A β-sheet offers a binder a broad, shallow surface on which greasy side chains lie next to charged ones. The problem is to cover the first kind without stranding the second away from water or a partner. Here the sheet belongs to an epoxide hydrolase from the Terrabacteria group, and the binder is a 66-residue helical minibinder. Nothing has been tested at the bench, so all structures and effects on binding are model predictions.

Target: MTTTEEFMSALQNAESSKDPSGLVALHAGDVTLSNLTSKTWKGTEGAQEFWERYLGDFETIHSEFTHHHESGGQGVMEWNAKGKLKNGDDIEYRGVSIIEIKDGKVGAFRTYYDSAAFVNPAQD

Starting binder: MSEEDIREFRRMARELRRYAREHGVRLFYANTFIMLGEEAIRNGDKDLFDLALYMLRIRYEKYVAR

In silico complex, binder last:
Amino acid sequence: MTTTEEFMSALQNAESSKDPSGLVALHAGDVTLSNLTSKTWKGTEGAQEFWERYLGDFETIHSEFTHHHESGGQGVMEWNAKGKLKNGDDIEYRGVSIIEIKDGKVGAFRTYYDSAAFVNPAQD
Amino acid sequence: MSEEDIREFRRMARELRRYAREHGVRLFYANTFIMLGEEAIRNGDKDLFDLALYMLRIRYEKYVAR
Repeated sequence: MTTTEEFMSALQNAESSKDPSGLVALHAGDVTLSNLTSKTWKGTEGAQEFWERYLGDFETIHSEFTHHHESGGQGVMEWNAKGKLKNGDDIEYRGVSIIEIKDGKVGAFRTYYDSAAFVNPAQD
Repeated sequence: MSEEDIREFRRMARELRRYAREHGVRLFYANTFIMLGEEAIRNGDKDLFDLALYMLRIRYEKYVAR
């Protein structure tokens, strides 16, 4: 299994169990993580906080990875996520995540999701 | 990263954006990889550029080069 495949599996396990510890263990000690906000999370404590916040946003969440590619020490993942918000509303959205790989660990994580899908559905 | 690859990336990006305008559609994945490829060019990040080029070509072949 590639590092990207390990990451995808660990993320799905964290989603089903609500426990991000296995996922966090795949991150390098000096990892950086970012999403669509201006905040950057750093290090093992940052990775724990990032994934706890992610899981905490949902009553349930499941990511289906529809395409991935790993080359040049980087992995790209296209995904579709379905779940339920804490208020009971259903949610479905899609995005792209990128990991940089350092010595078999995740050295950086970035994610981009389609926040415009509710107003203007994309064709691809 | 080579000048030839940059020209091809930008050509594919232009043609995909033209396709989207002509058909009145929005291409989320294509737009994301265009953004990442231009970031990679600005930063001299060959590995990210190669990844963005690879992923963008999939969309170019699907929508434009067919």

The binder lays its second and third helices across the sheet. Each swap changes a binder residue, and each variant is built on and compared with the incumbent, the best design so far.

With I58→E, the binder is predicted to hold far more tightly than the starting design. The isoleucine on helix 3 only grazes target H67, whereas glutamate packs against the ring and hydrogen-bonds to it. A polar partner probably suits this histidine better than a hydrocarbon does. This becomes the incumbent.

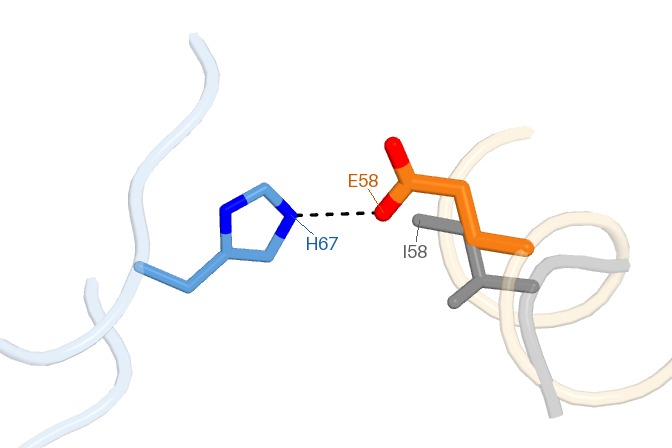
I58→E beside target H67, with the old side chain gray, the new one orange and target residues blue. In every panel, a dashed line is a polar contact in that particular model; the description keeps to bonds found in a majority of the models.

For the Y29→F variant, computed affinity holds steady. Either ring, on helix 2, lies against target E78, R94 and V96. The lost hydrogen bond to the target's W79 backbone seems dispensable, and the incumbent stays.

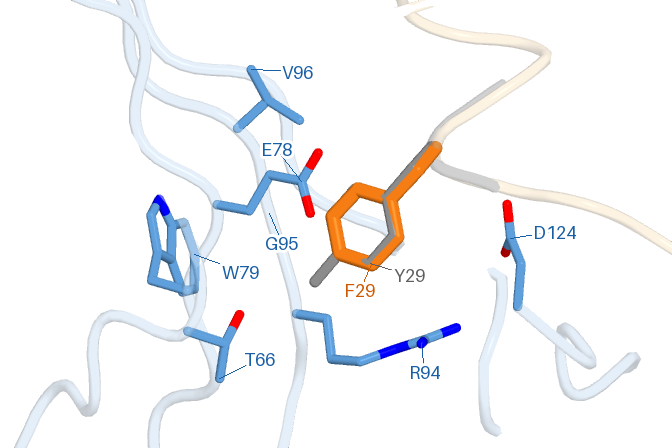
Y29→F among target E78, W79, R94 and V96.

L27→Y/A30→K/L48→E renders the binder far weaker in prediction, with no reliable docking. Binder L27 and A30 previously met target D124, and L48 brushed Q74, I98 and R110. Putting a charge near I98 could be costly, but the three swaps cannot be separated.

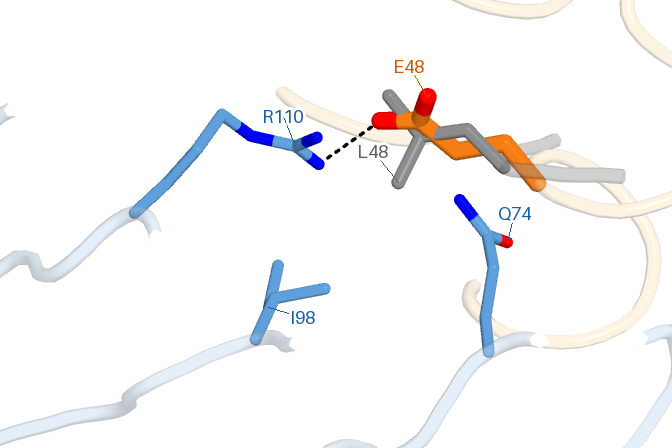
L48→E near target Q74, I98 and R110.

As for Y63→F, the binder is expected to bind about as well as before. Both rings, late in helix 3, rest on target D124, so the hydroxyl apparently adds little. The tyrosine stays.

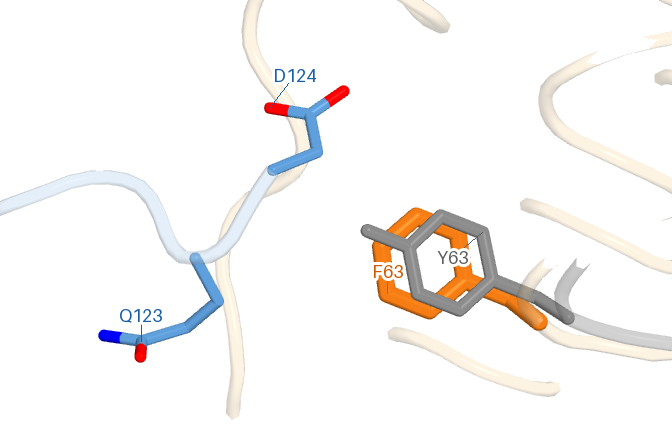
Y63→F beside target Q123 and D124.

Y29→T/L36→M is a large predicted loss for binding. Threonine still reaches target E78 but gives up R94, V96 and the W79 hydrogen bond. Methionine, further along helix 2, keeps target I98 and loses Y112. Both swaps thin the packing, and either could be responsible.

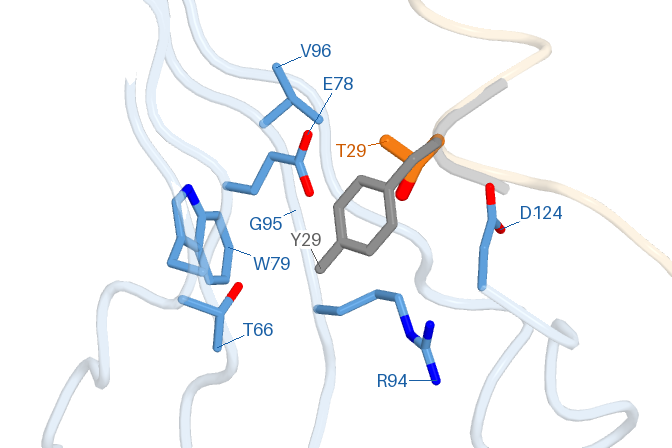
Y29→T among target E78, W79, R94 and V96.

With Y29→F/D47→N/R59→Q, the binder comes out tighter than the incumbent in the model. F29 keeps the ring's packing on the sheet. On helix 3, N47 trades contact with target G72 for a backbone hydrogen bond to Q74, and Q59 gives up the arginine's salt bridge to E78. Several binder contacts with the target's tail also go. Y29→F alone was neutral, which points toward the other swaps or the combination, though the contacts offer no clear explanation. All three are carried forward.

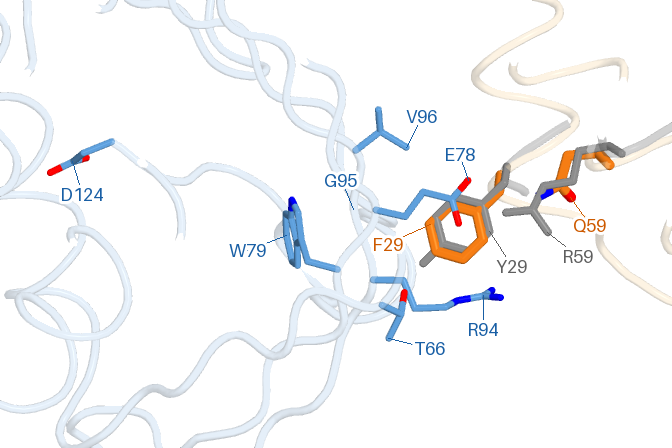
Y29→F and R59→Q with target E78, R94, V96 and their neighbours.

For the L36→S/M55→L variant, predicted affinity declines sharply. Serine barely reaches target I98 and loses Y112. Leucine at 55, on helix 3, keeps only V76 of the methionine's partners H67, V76 and E78. The binder's F33 also leaves V76, and its E39 parts from R110, suggesting that both helices sit less snugly.

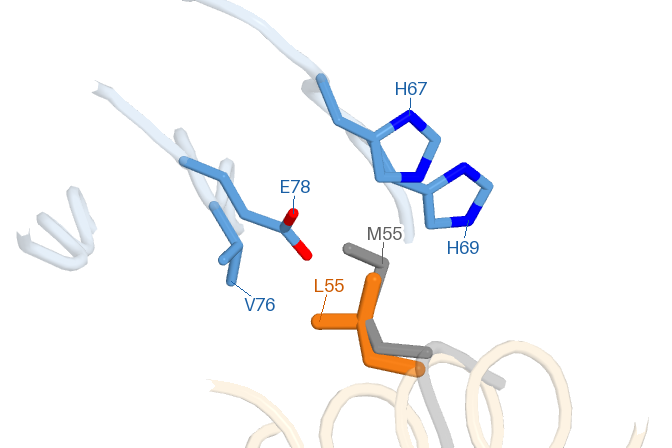
M55→L against target H67, H69, V76 and E78.

R26→K leaves the binder neither more nor less potent in prediction. Either cation, in the loop before helix 2, pairs with target D114. Lysine avoids the arginine's close approach to the like-charged target R94, to no evident benefit, so R26 stays.

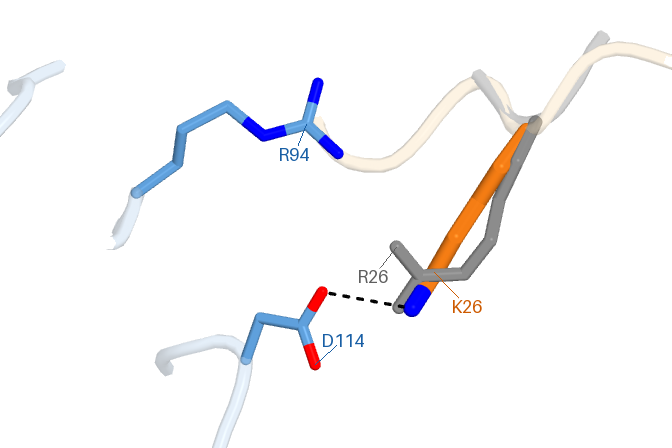
R26→K near target R94 and D114.

As for F29→W, the modelled binder ends up binding far worse. Tryptophan retains target E78, R94 and V96 and even adds a hydrogen bond to the G95 backbone, so the contacts don't explain the drop. Perhaps the double ring is too bulky where a single ring fits.

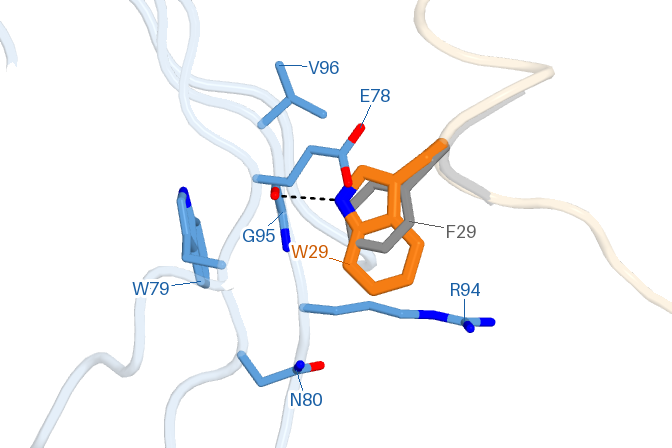
F29→W among target E78, R94, G95 and V96.

F29→L/E39→A/L51→M is a heavy computed loss for binding. Leucine at 29 loses target R94 and V96, alanine cannot bridge to R110, and methionine at 51 keeps V76 but drops Q74. The retreat at 29 resembles that of threonine, although neither swap is seen alone.

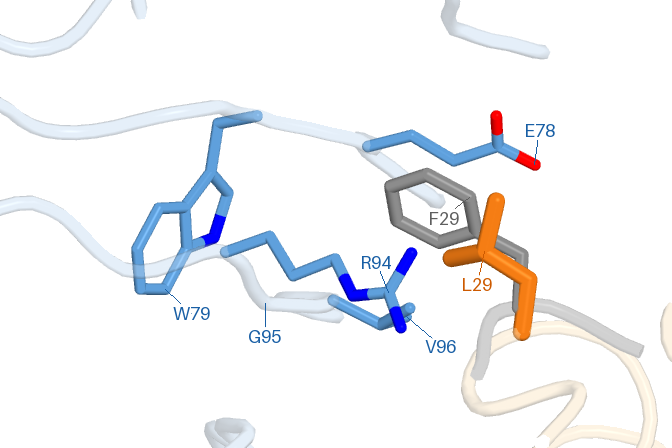
F29→L among target E78, R94 and V96.

With F33→Y/E39→H, predicted binding is on par with the incumbent. Tyrosine, in the middle of helix 2, preserves packing on target V76, E78 and V96 and adds a hydrogen bond to E78, while histidine forfeits the R110 salt bridge. The changes may cancel, or each may matter little. Neither is kept.

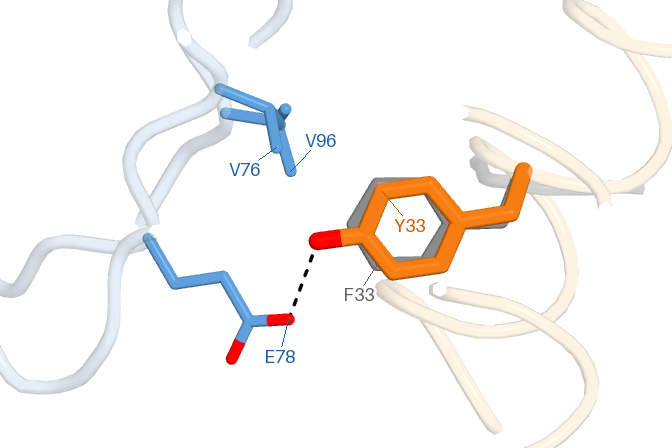
F33→Y against target V76, E78 and V96.

For the T32→K/E39→Q/E58→H variant, modelled affinity falls steeply. Lysine on helix 2 still touches target V96, but brings a charge to a hydrophobic spot. Q39 loses R110, and H58 packs on H67 without the hydrogen bond. Since the previous variant tolerated losing the R110 bridge, I suspect the other two swaps more.

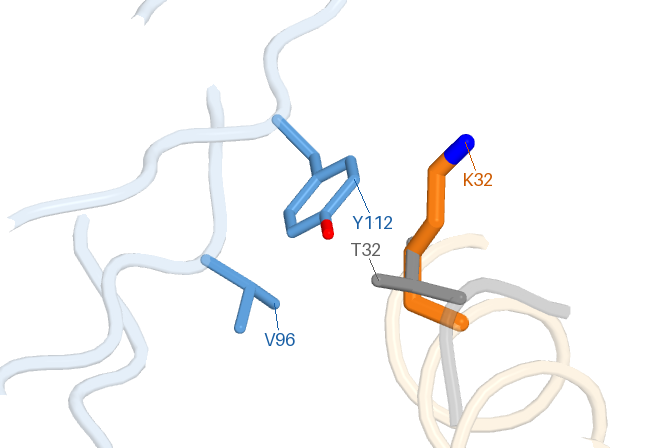
T32→K near target V96 and Y112.

M55→L renders the binder less potent in prediction. On its own, leucine again keeps target V76 while losing H67 and E78, and binder F33 again lifts off V76. Methionine's longer, flexible chain probably spreads across these strands in a way that a branched one cannot.

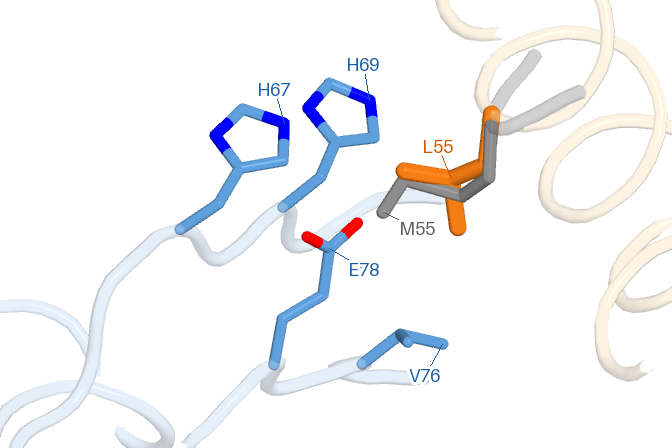
M55→L with target H67, H69, V76 and E78.

As for L36→M, the binder is expected to bind worse. Methionine holds target I98 but loses Y112, and binder F33 loses V76 here too. The preference is the reverse of that at 55: leucine's compact shape seems to seat helix 2 better than either methionine or the much smaller serine.

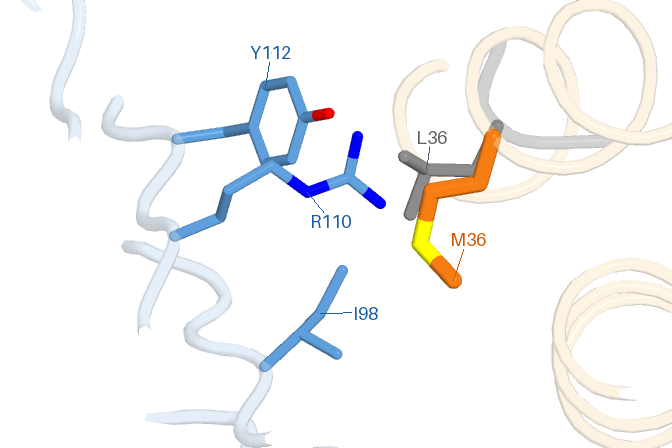
L36→M near target I98, R110 and Y112.

F28→Y/T32→E/E58→Y is a severe predicted loss, leaving no trustworthy pose. In the incumbent, F28 at the start of helix 2 nestles against target R94, G95, Y113 and D114, T32 covers V96, and E58 bonds to H67. A crowded hydroxyl, a buried carboxylate or the loss of the glutamate at 58 could each contribute.

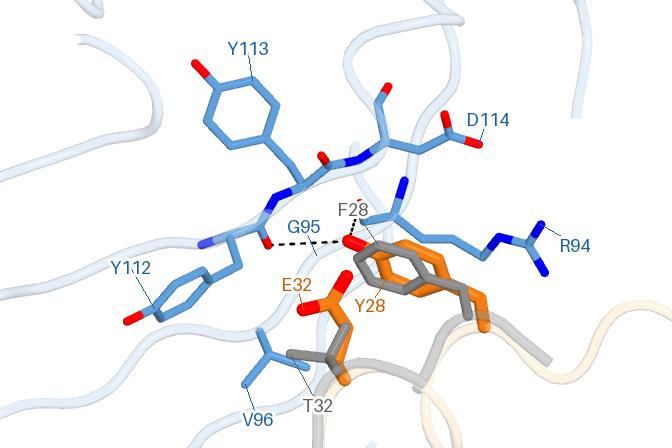
F28→Y and T32→E near target R94, G95, V96, Y112, Y113 and D114.

With N47→D/L51→A, the binder is predicted to be tighter than the incumbent. The restored aspartate packs on target S71, G72 and Q74 and hydrogen-bonds to the G73 backbone, replacing the asparagine's backbone bond to Q74. Alanine releases Q74 but still touches V76, and binder D45 and L48 now engage Q74. Some packing on target E78 and Y112 is lost. The smaller residue at 51 may let helix 3 settle nearer the target's turn, but neither swap is isolated. Both are kept.

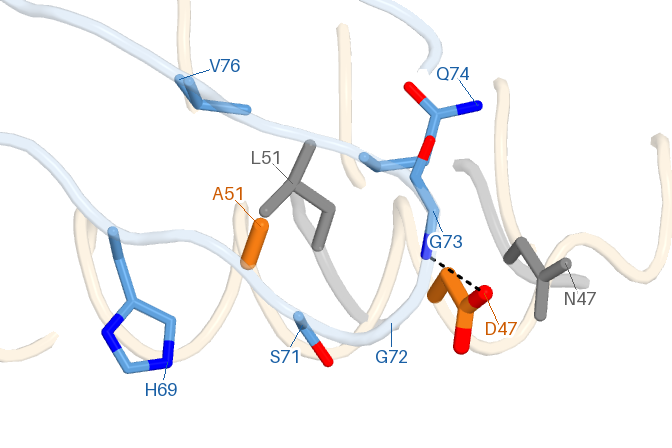
N47→D and L51→A beside target S71, G72, G73, Q74 and V76.

For the F28→S/E39→L variant, computed affinity collapses, and no convincing complex forms. Serine removes the ring that lay on target R94, G95, Y113 and D114, and leucine cannot pair with R110. Given the earlier tolerance at 39, the missing ring is the likelier cause.

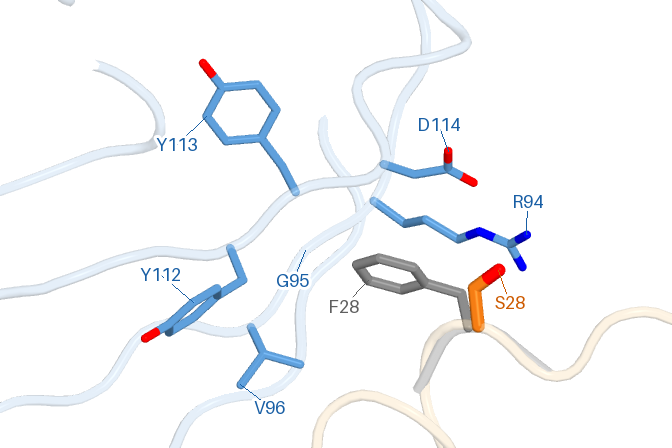
F28→S near target R94, G95, Y113 and D114, with the variant laid onto the earlier design's pose.

The best design overall carries Y29→F/L51→A/I58→E/R59→Q, with position 47 back at its original aspartate. Its interface is modelled with confidence, and it is predicted to bind far better than the start.

Final binder: MSEEDIREFRRMARELRRYAREHGVRLFFANTFIMLGEEAIRNGDKDLFDAALYMLREQYEKYVAR

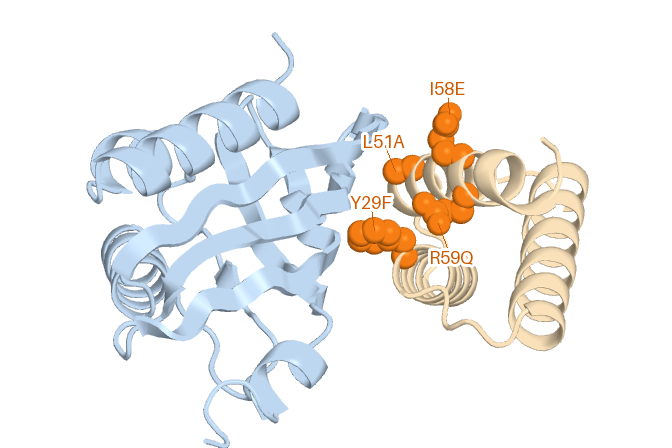
The final complex, with the target pale blue, the binder pale orange and side chains that differ from the start as orange spheres.

The predictions favor a binder that covers the sheet's hydrophobic centre with closely fitted side chains. Helix 2 wants phenylalanine at 28, over target G95 and Y113, and a single aromatic ring at 29, over R94 and V96. Phenylalanine or tyrosine at 33 covers V76 and V96, threonine at 32 rests on V96, and leucine at 36 meets I98. Helix 3 wants methionine at 55, across target H67 and V76, and does well with alanine at 51 together with aspartate at 47.

Around that centre, the models favor polar partners. Glutamate at 58 gives the clearest single predicted gain, though its bond to target H67 is not among the final design's contacts. Glutamine at 59 ends up hydrogen-bonded to target E78, and the salt bridge from binder E39 to R110 looks negotiable. The predictions argue against tryptophan at 29, leucine at 55 and methionine at 36. On the weaker evidence of combined swaps, they also discourage changing F28, losing the ring at 29, and placing a charge at 32 or 48.